The target was thioredoxin, with this sequence: MEISKHIYLATTEGCEACRIMERILKQVQRDNVYTFSIQVRDYKLLPEFIRVDLVLTDFPTLIFLENNVIKYNVTGTMSAKKLQEIIKDLHFN

The starting binder was a nanobody (VHH) of 115 residues: EVQLVESGGGLVQAGESLRLSCAASGSLSTNVRMGWYRQPPGKQREGVAAINHKGYTGYAESVKGRFAISKANAKNTVYLQMNSLRPEDTAVYYCKVRVGRSEYWGQGTQVTVSS

Predicted structure:
Amino acid sequence: MEISKHIYLATTEGCEACRIMERILKQVQRDNVYTFSIQVRDYKLLPEFIRVDLVLTDFPTLIFLENNVIKYNVTGTMSAKKLQEIIKDLHFN
Amino acid sequence: EVQLVESGGGLVQAGESLRLSCAASGSLSTNVRMGWYRQPPGKQREGVAAINHKGYTGYAESVKGRFAISKANAKNTVYLQMNSLRPEDTAVYYCKVRVGRSEYWGQGTQVTVSS
Repeated sequence: MEISKHIYLATTEGCEACRIMERILKQVQRDNVYTFSIQVRDYKLLPEFIRVDLVLTDFPTLIFLENNVIKYNVTGTMSAKKLQEIIKDLHFN
Repeated sequence: EVQLVESGGGLVQAGESLRLSCAASGSLSTNVRMGWYRQPPGKQREGVAAINHKGYTGYAESVKGRFAISKANAKNTVYLQMNSLRPEDTAVYYCKVRVGRSEYWGQGTQVTVSS
């Protein structure tokens, strides 16, 4: 079976908030590994279709994909609880 | 709710230029991303160019150097300047606005580039 749901964490060099959000995302992934994958990427290394759509300049940014369609994106850090709420609202659980 | 009105399409010869406009109305937040997509005949819709709330731009590799996206001081209108047009640029061009979890699409405008 192929995973259709992906969460990208877009990062940049020297971004402490990116490290914080990465830790939170990996903690949440432990509980949901079978419903989505996680991709932590420097923003310059994101797939072209994402880079052309979002034009990111603020980090960290979470990007929620299903079947290569961007469903949602949000910038900044958040608690694990808030992240889980977003995952549930998007049916990524 | 956002309403989008596109204009500026048409029939041109290869090498010529066109300028597309997209006026957005309705309720817009300050963190609006605006952009252009196109759907060539018989192909899937693809991203062309986008501009974020800070004015930074991004382009598909196929149009980089030929197309330029910009927006008006009012922040509710986005333009696509298309230079050095090629037959493979023939497509229906759509304006898109993303506000949070919502996407809004224009009706589309036909651009036809003859050889």

Residues are numbered sequentially along each chain, without an antibody numbering scheme. The site on the target comprised helical residues from Glu48 to Leu54, a loop from Val55 to Asp58, and a strand from Ile70 to Asn73. At the start, the binder's Lys96 and Arg98 formed salt bridges with target Asp53, and its Tyr37 added a hydrogen bond there. Binder Arg33 and Asn52 hydrogen-bonded to the target backbone at Leu54 and Val55, respectively. All structures and outcomes here were computed predictions, and none was checked by experiment.

The first variant carried S29A in CDR1, where the binder's Ser29 had no stable contact with the target. Scoring placed its predicted binding about level with the starting design, which remained the running best. Ala29 made no stable contact either, so the lost hydroxyl probably had no role at the interface.

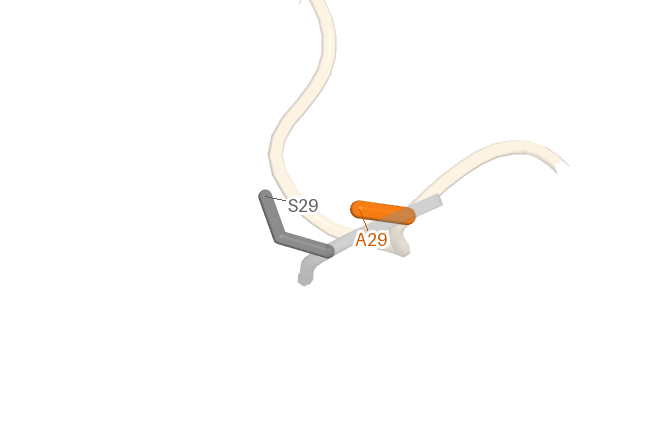
S29A is shown with no target residue near enough to draw; in the close-ups, old side chains are gray, new ones orange and target residues blue. Each close-up shows one of several predicted models, with close polar atoms joined by dashes; only those that persist from model to model count as bonds in the text.

G58A added a methyl group in CDR2, where the binder's Gly58 only grazed target Val55. Carrying it, the binder was predicted to bind better than the running best, and the edit was kept. Ala58 packed against Val55. Glycine has no side chain to offer a hydrophobic neighbor, so the methyl group probably filled a small gap without bringing a polar atom into it.

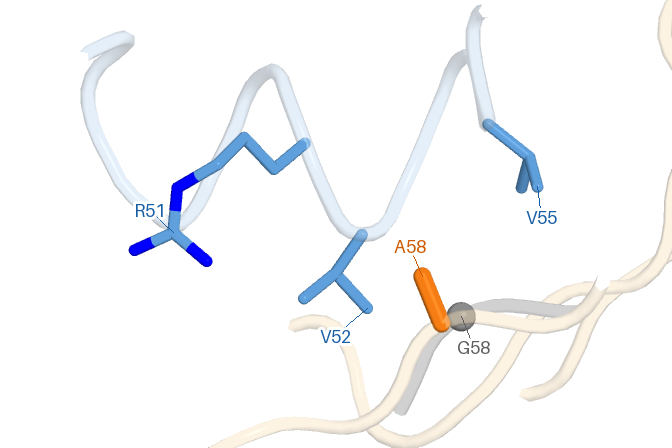
G58A is shown with target Arg51, Val52 and Val55.

The next variant combined A50D/I51F/R98Y. In the binder's CDR2, Ala50 lay lightly against target Val52, Asp53 and Val55, and Ile51 brushed Val55. In CDR3, Arg98 paired with target Asp53 and packed against Ile70. Here the edits lowered predicted binding sharply, and no reliable bound arrangement emerged. Placing an acid beside Asp53 while removing one of its positive partners could have been costly, as could the bulk of phenylalanine, but the three effects could not be separated.

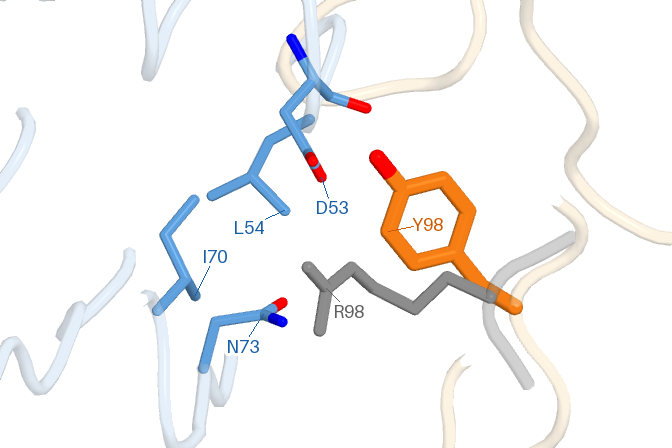
R98Y, with the variant laid onto the earlier design's pose, is shown with target Asp53, Leu54, Ile70 and Asn73.

A58S added a hydroxyl to the binder's Ala58, which rested against target Val55. Scoring put its predicted binding below the running best. Ser58 packed against target Val52 and Val55 and hydrogen-bonded to the backbone of Arg51, while binder Arg101 gained a salt bridge with target Asp89. More contacts thus did not mean a better design. A hydroxyl between two valines must give up water, and its new bond may not have repaid that cost.

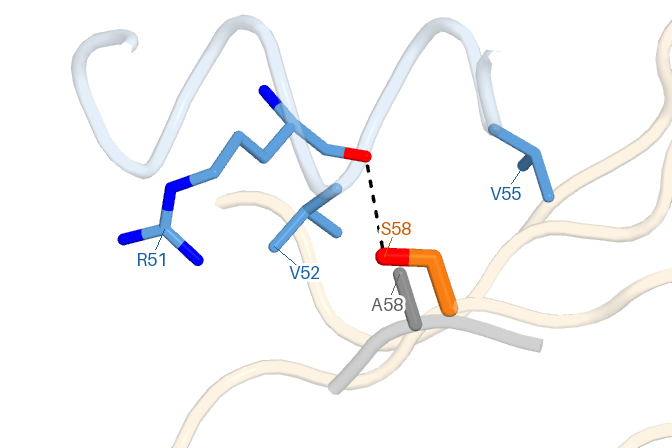
A58S is shown with target Arg51, Val52 and Val55.

A50Y put an aromatic ring in place of the binder's Ala50, which sat close to target Val52, Asp53 and Val55. With this edit, the binder was predicted to bind far worse than the running best, and the complex could not be modelled with confidence. The likely reason was crowding: light contact from an alanine need not mean that there is room for a larger residue.

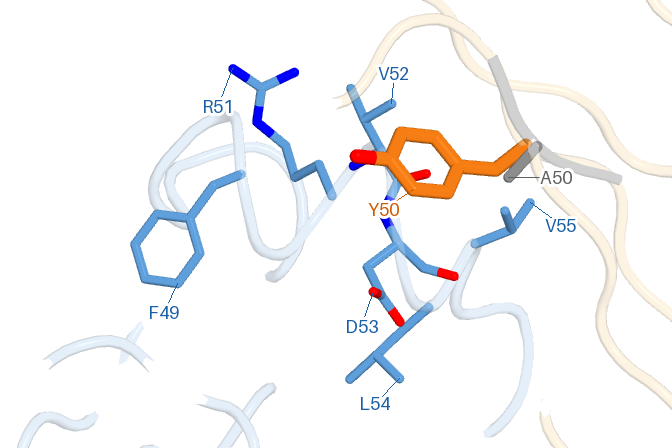
A50Y, with the variant laid onto the earlier design's pose, is shown with target Phe49 and Arg51 through Val55.

K96R exchanged one positive side chain for another in CDR3, where the binder's Lys96 formed a salt bridge with target Asp53. Here the edit lowered predicted binding. Arg96 kept the bridge and added a hydrogen bond to the backbone of Asp53. Elsewhere, binder Arg33 lost a hydrogen bond it had been making to target Asn73, and binder Arg98 left target Ile70. Binder Glu103 was also no longer near Asp53, but any relief of repulsion was evidently insufficient. The broader guanidinium group may have displaced its neighbors.

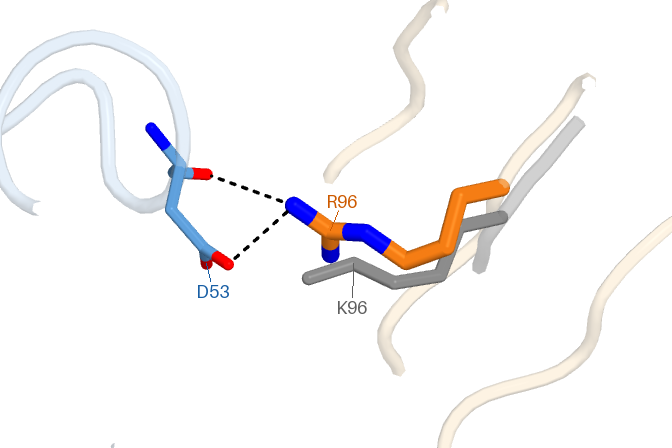
K96R is shown with target Asp53.

H53S/K54R/Y56D changed three CDR2 residues facing the target loop. The binder's His53 skimmed target Asp58, its Lys54 formed a salt bridge with that aspartate, and its Tyr56 packed against target Thr57. Scoring placed the variant far below the running best in predicted binding.

Ser53 had no lasting contact, Arg54 kept the bridge and hydrogen-bonded to Thr57, and Asp56 still lay against Thr57. Binder Arg33 traded its bond to the backbone of target Leu54 for one to that of Asp53, and binder Asn52 lost its bond to the backbone of Val55. Although binder Ala58 gained contact with target Val52, the disturbed backbone bonds may have mattered more. No single edit could be blamed.

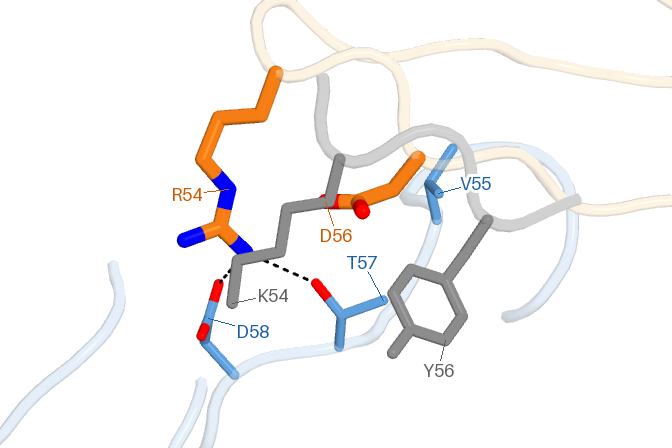
K54R and Y56D are shown with target Val55, Thr57 and Asp58.

In A50Y/K54L/E103R, the replaced binder residues were Ala50, beside target Val52, Asp53 and Val55; Lys54, paired with target Asp58; and Glu103, whose negative charge lay near Asp53. Carrying these edits, the binder was expected to bind far worse than the running best, and it had no dependable placement on the target. A50Y had done as much alone, so the variant said little about the other two edits.

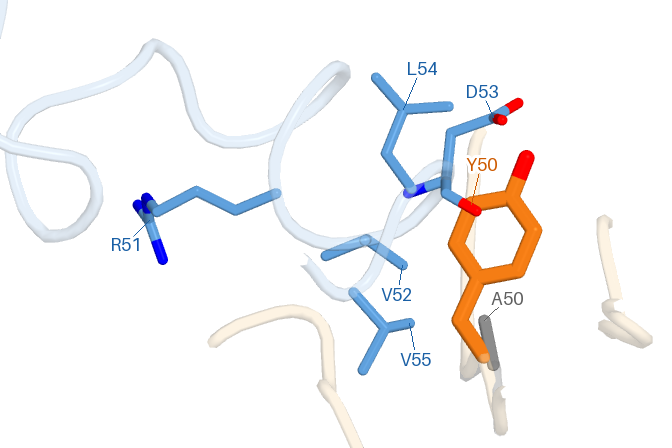
A50Y, with the variant laid onto the earlier design's pose, is shown with target Arg51 through Val55.

Y56N replaced the binder's Tyr56, whose ring lay against target Thr57, with a small amide. Here the edit reduced predicted binding. Asn56 still packed against Thr57, as Asp56 had, so the contacts alone did not explain the loss. A broad ring probably covered the threonine better than a short polar side chain could.

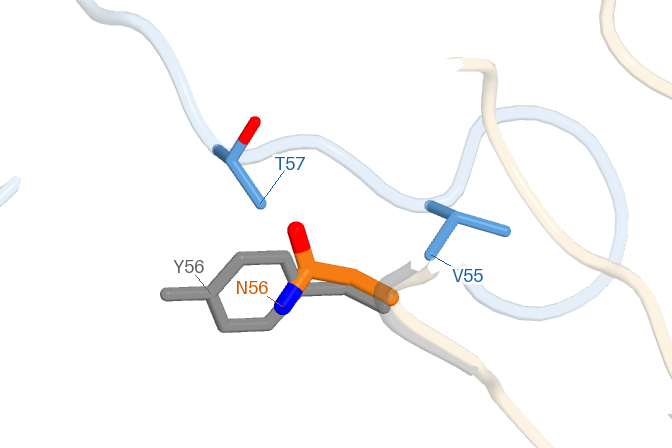
Y56N is shown with target Val55 and Thr57.

V32Y enlarged the binder's Val32, a CDR1 residue with no regular target contact. Scoring left its predicted binding about level with the running best, and the edit was not kept. Tyr32 found no partner on the target either, suggesting that the extra bulk lay outside the interface.

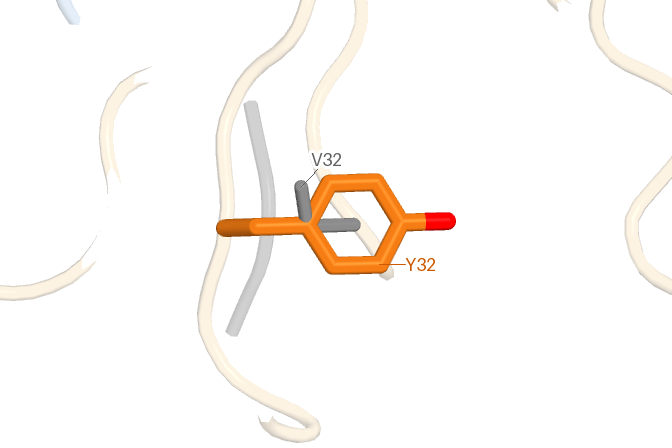
V32Y is shown with no target residue close enough to draw.

Y59D replaced the binder's Tyr59, a CDR2 residue in marginal contact with target Val52. Carrying it, the binder was predicted to bind better, and Y59D joined G58A in the running best. Asp59 touched Val52 just as lightly, so the contacts did not account for the gain.

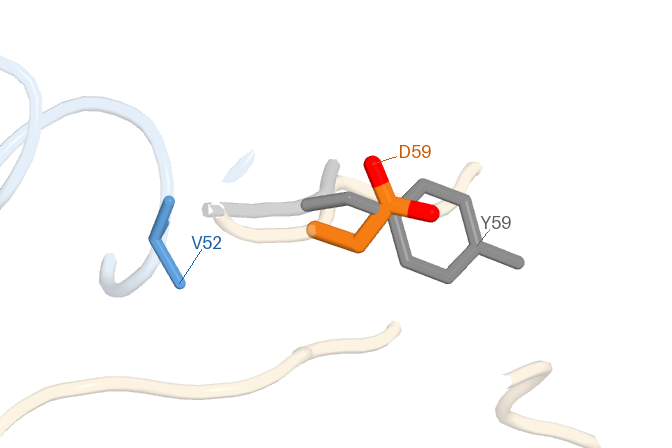
Y59D is shown with target Val52.

L28F changed the binder's Leu28, which lay in CDR1 without a persistent target contact. Here the edit kept predicted binding roughly steady, and it was set aside. Phe28 also stayed clear of the target, which presumably left its ring nothing there to pack against.

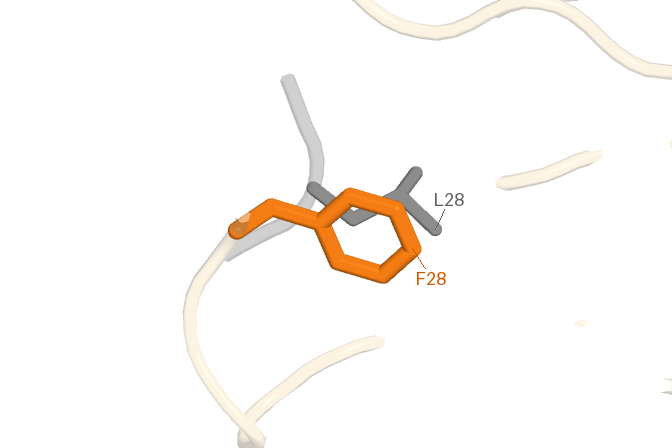
L28F is shown with no target residue within drawing range.

A58S was then made on the binder containing Asp59, in which Ala58 still packed against target Val55. Scoring placed the variant below the running best in predicted binding. Ser58 again contacted both target valines, this time hydrogen-bonding to the backbone of Val52. The same result in two backgrounds, with different hydrogen bonds, supported the inference that this spot preferred a small nonpolar group.

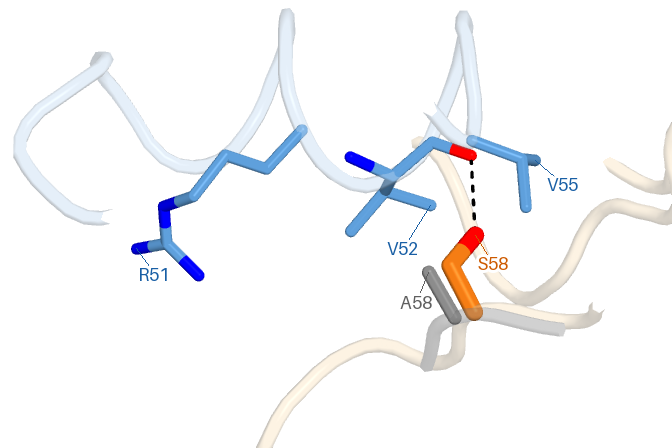
A58S is shown with target Arg51, Val52 and Val55.

T30S removed a methyl group from the binder's Thr30, a CDR1 residue that did not steadily engage the target. With this edit, the binder was expected to bind much like the running best, which stayed unchanged. Ser30 had no stable contact either, so the methyl group had probably contributed little.

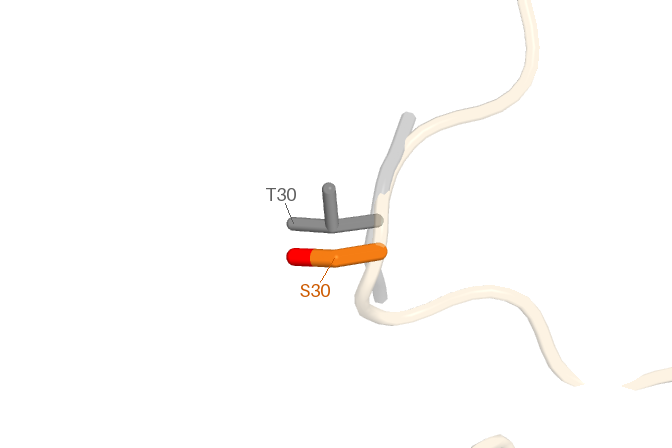
T30S is shown with no target residue near enough to appear.

E103V removed a negative charge from the binder's CDR3. Glu103 had begun near target Asp53 but had no consistent target contact in the running best. Here the edit left predicted binding about the same and was not retained. Val103 likewise made no consistent contact, and there was apparently little repulsion left to relieve.

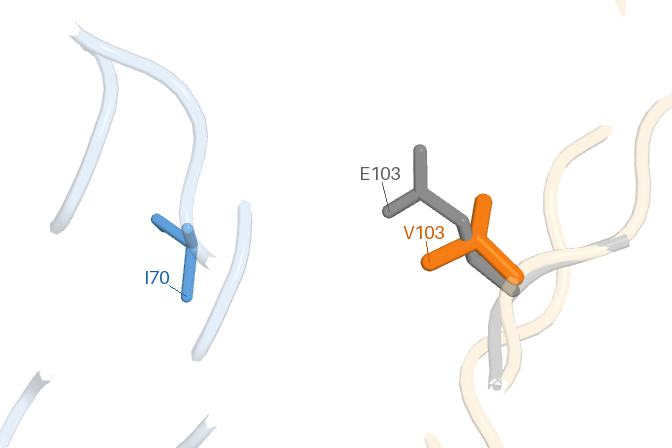
E103V is shown with target Ile70.

The next variant was V32Y/R101N/E103V. The binder's Val32 and Glu103 had no stable partners on the target, while Arg101, in CDR3, packed against target Tyr72. Scoring placed its predicted binding above the running best, and all three edits were carried forward.

Asn101 kept the packing on Tyr72 and hydrogen-bonded to both the backbone and side chain of target Asn73, while binder Arg33 lost its bond to that residue. Tyr32 and Val103 remained unengaged. An amide can both donate and accept hydrogen bonds, which suits an exposed strand and a neighboring asparagine. Since the other two edits had each been neutral alone, R101N was the likeliest source of the gain, although it was never tried separately and a joint effect remained possible.

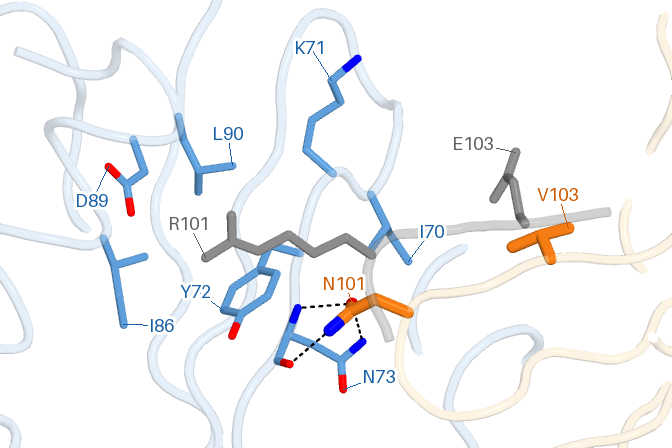
R101N and E103V are shown with target Ile70 through Asn73, Ile86, Asp89 and Leu90.

V99Q changed the binder's Val99, a CDR3 residue with no lasting target contact. Carrying it, the binder was predicted to bind about as well as the running best, and the edit was dropped. Gln99 gained no contact, probably because it faced away from the target despite following Arg98 in the chain.

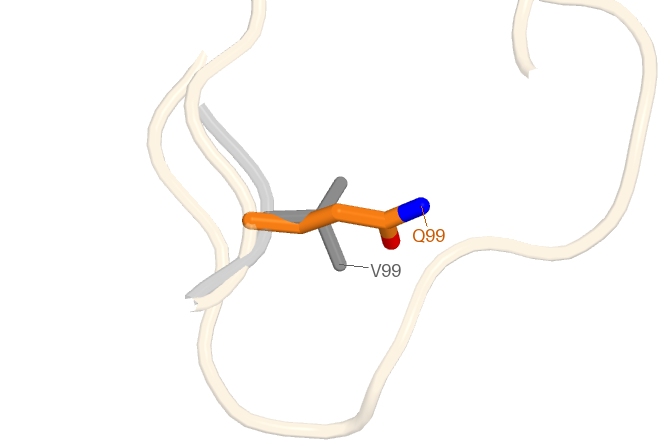
V99Q is shown with no target residue close enough to include.

N31D put a negative charge in CDR1, where the binder's Asn31 had no stable target contact. Here the edit held predicted binding about steady, leaving the running best in place. Asp31 made no such contact either and was presumably too far from the target's acidic residues to matter.

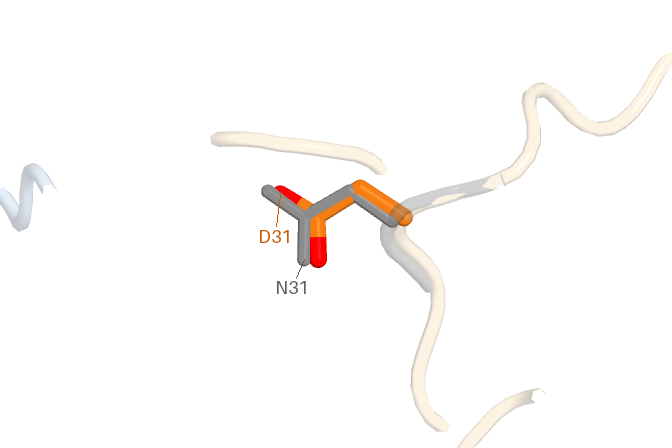
N31D is shown with no target residue near enough to draw.

The best design overall carried V32Y/G58A/Y59D/R101N/E103V. It was predicted to bind far better than the starting nanobody, with a confidently modelled interface.

Its sequence was: EVQLVESGGGLVQAGESLRLSCAASGSLSTNYRMGWYRQPPGKQREGVAAINHKGYTADAESVKGRFAISKANAKNTVYLQMNSLRPEDTAVYYCKVRVGNSVYWGQGTQVTVSS

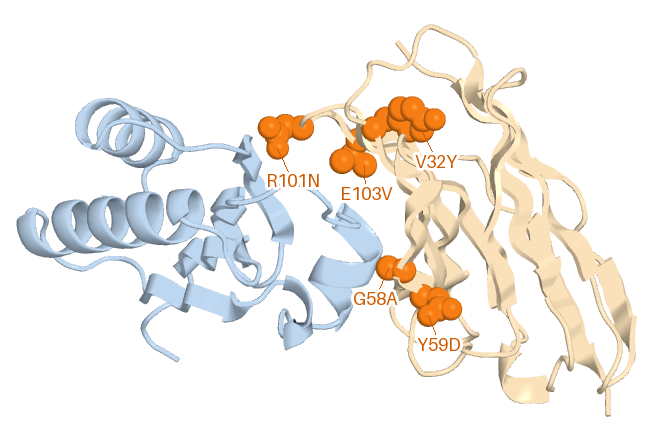
The whole final complex is shown with the target in pale blue, the binder in pale orange and the side chains that differ from the start as orange spheres.

The predictions favored a binder that surrounded target Asp53 with positive charges at positions 96 and 98, with lysine preferred to arginine at 96, and a hydrogen bond from Tyr37. Along the neighboring stretch of the target, they favored keeping binder Arg33 and Asn52 bonded to the backbone of Leu54 and Val55, and binder Lys54 paired with Asp58. Target Val55 was best met by a small nonpolar alanine at binder position 58, Thr57 by an aromatic ring at 56, and Tyr72 and Asn73 probably by an amide at 101. Aspartate was favored over tyrosine at binder position 59, for no evident reason, while single edits at 28 through 32, 99 and 103 made little difference. The predictions argued against bulk at binder position 50, a hydroxyl at 58, a short polar residue at 56, and changes that added a local contact while unsettling the bonds around it.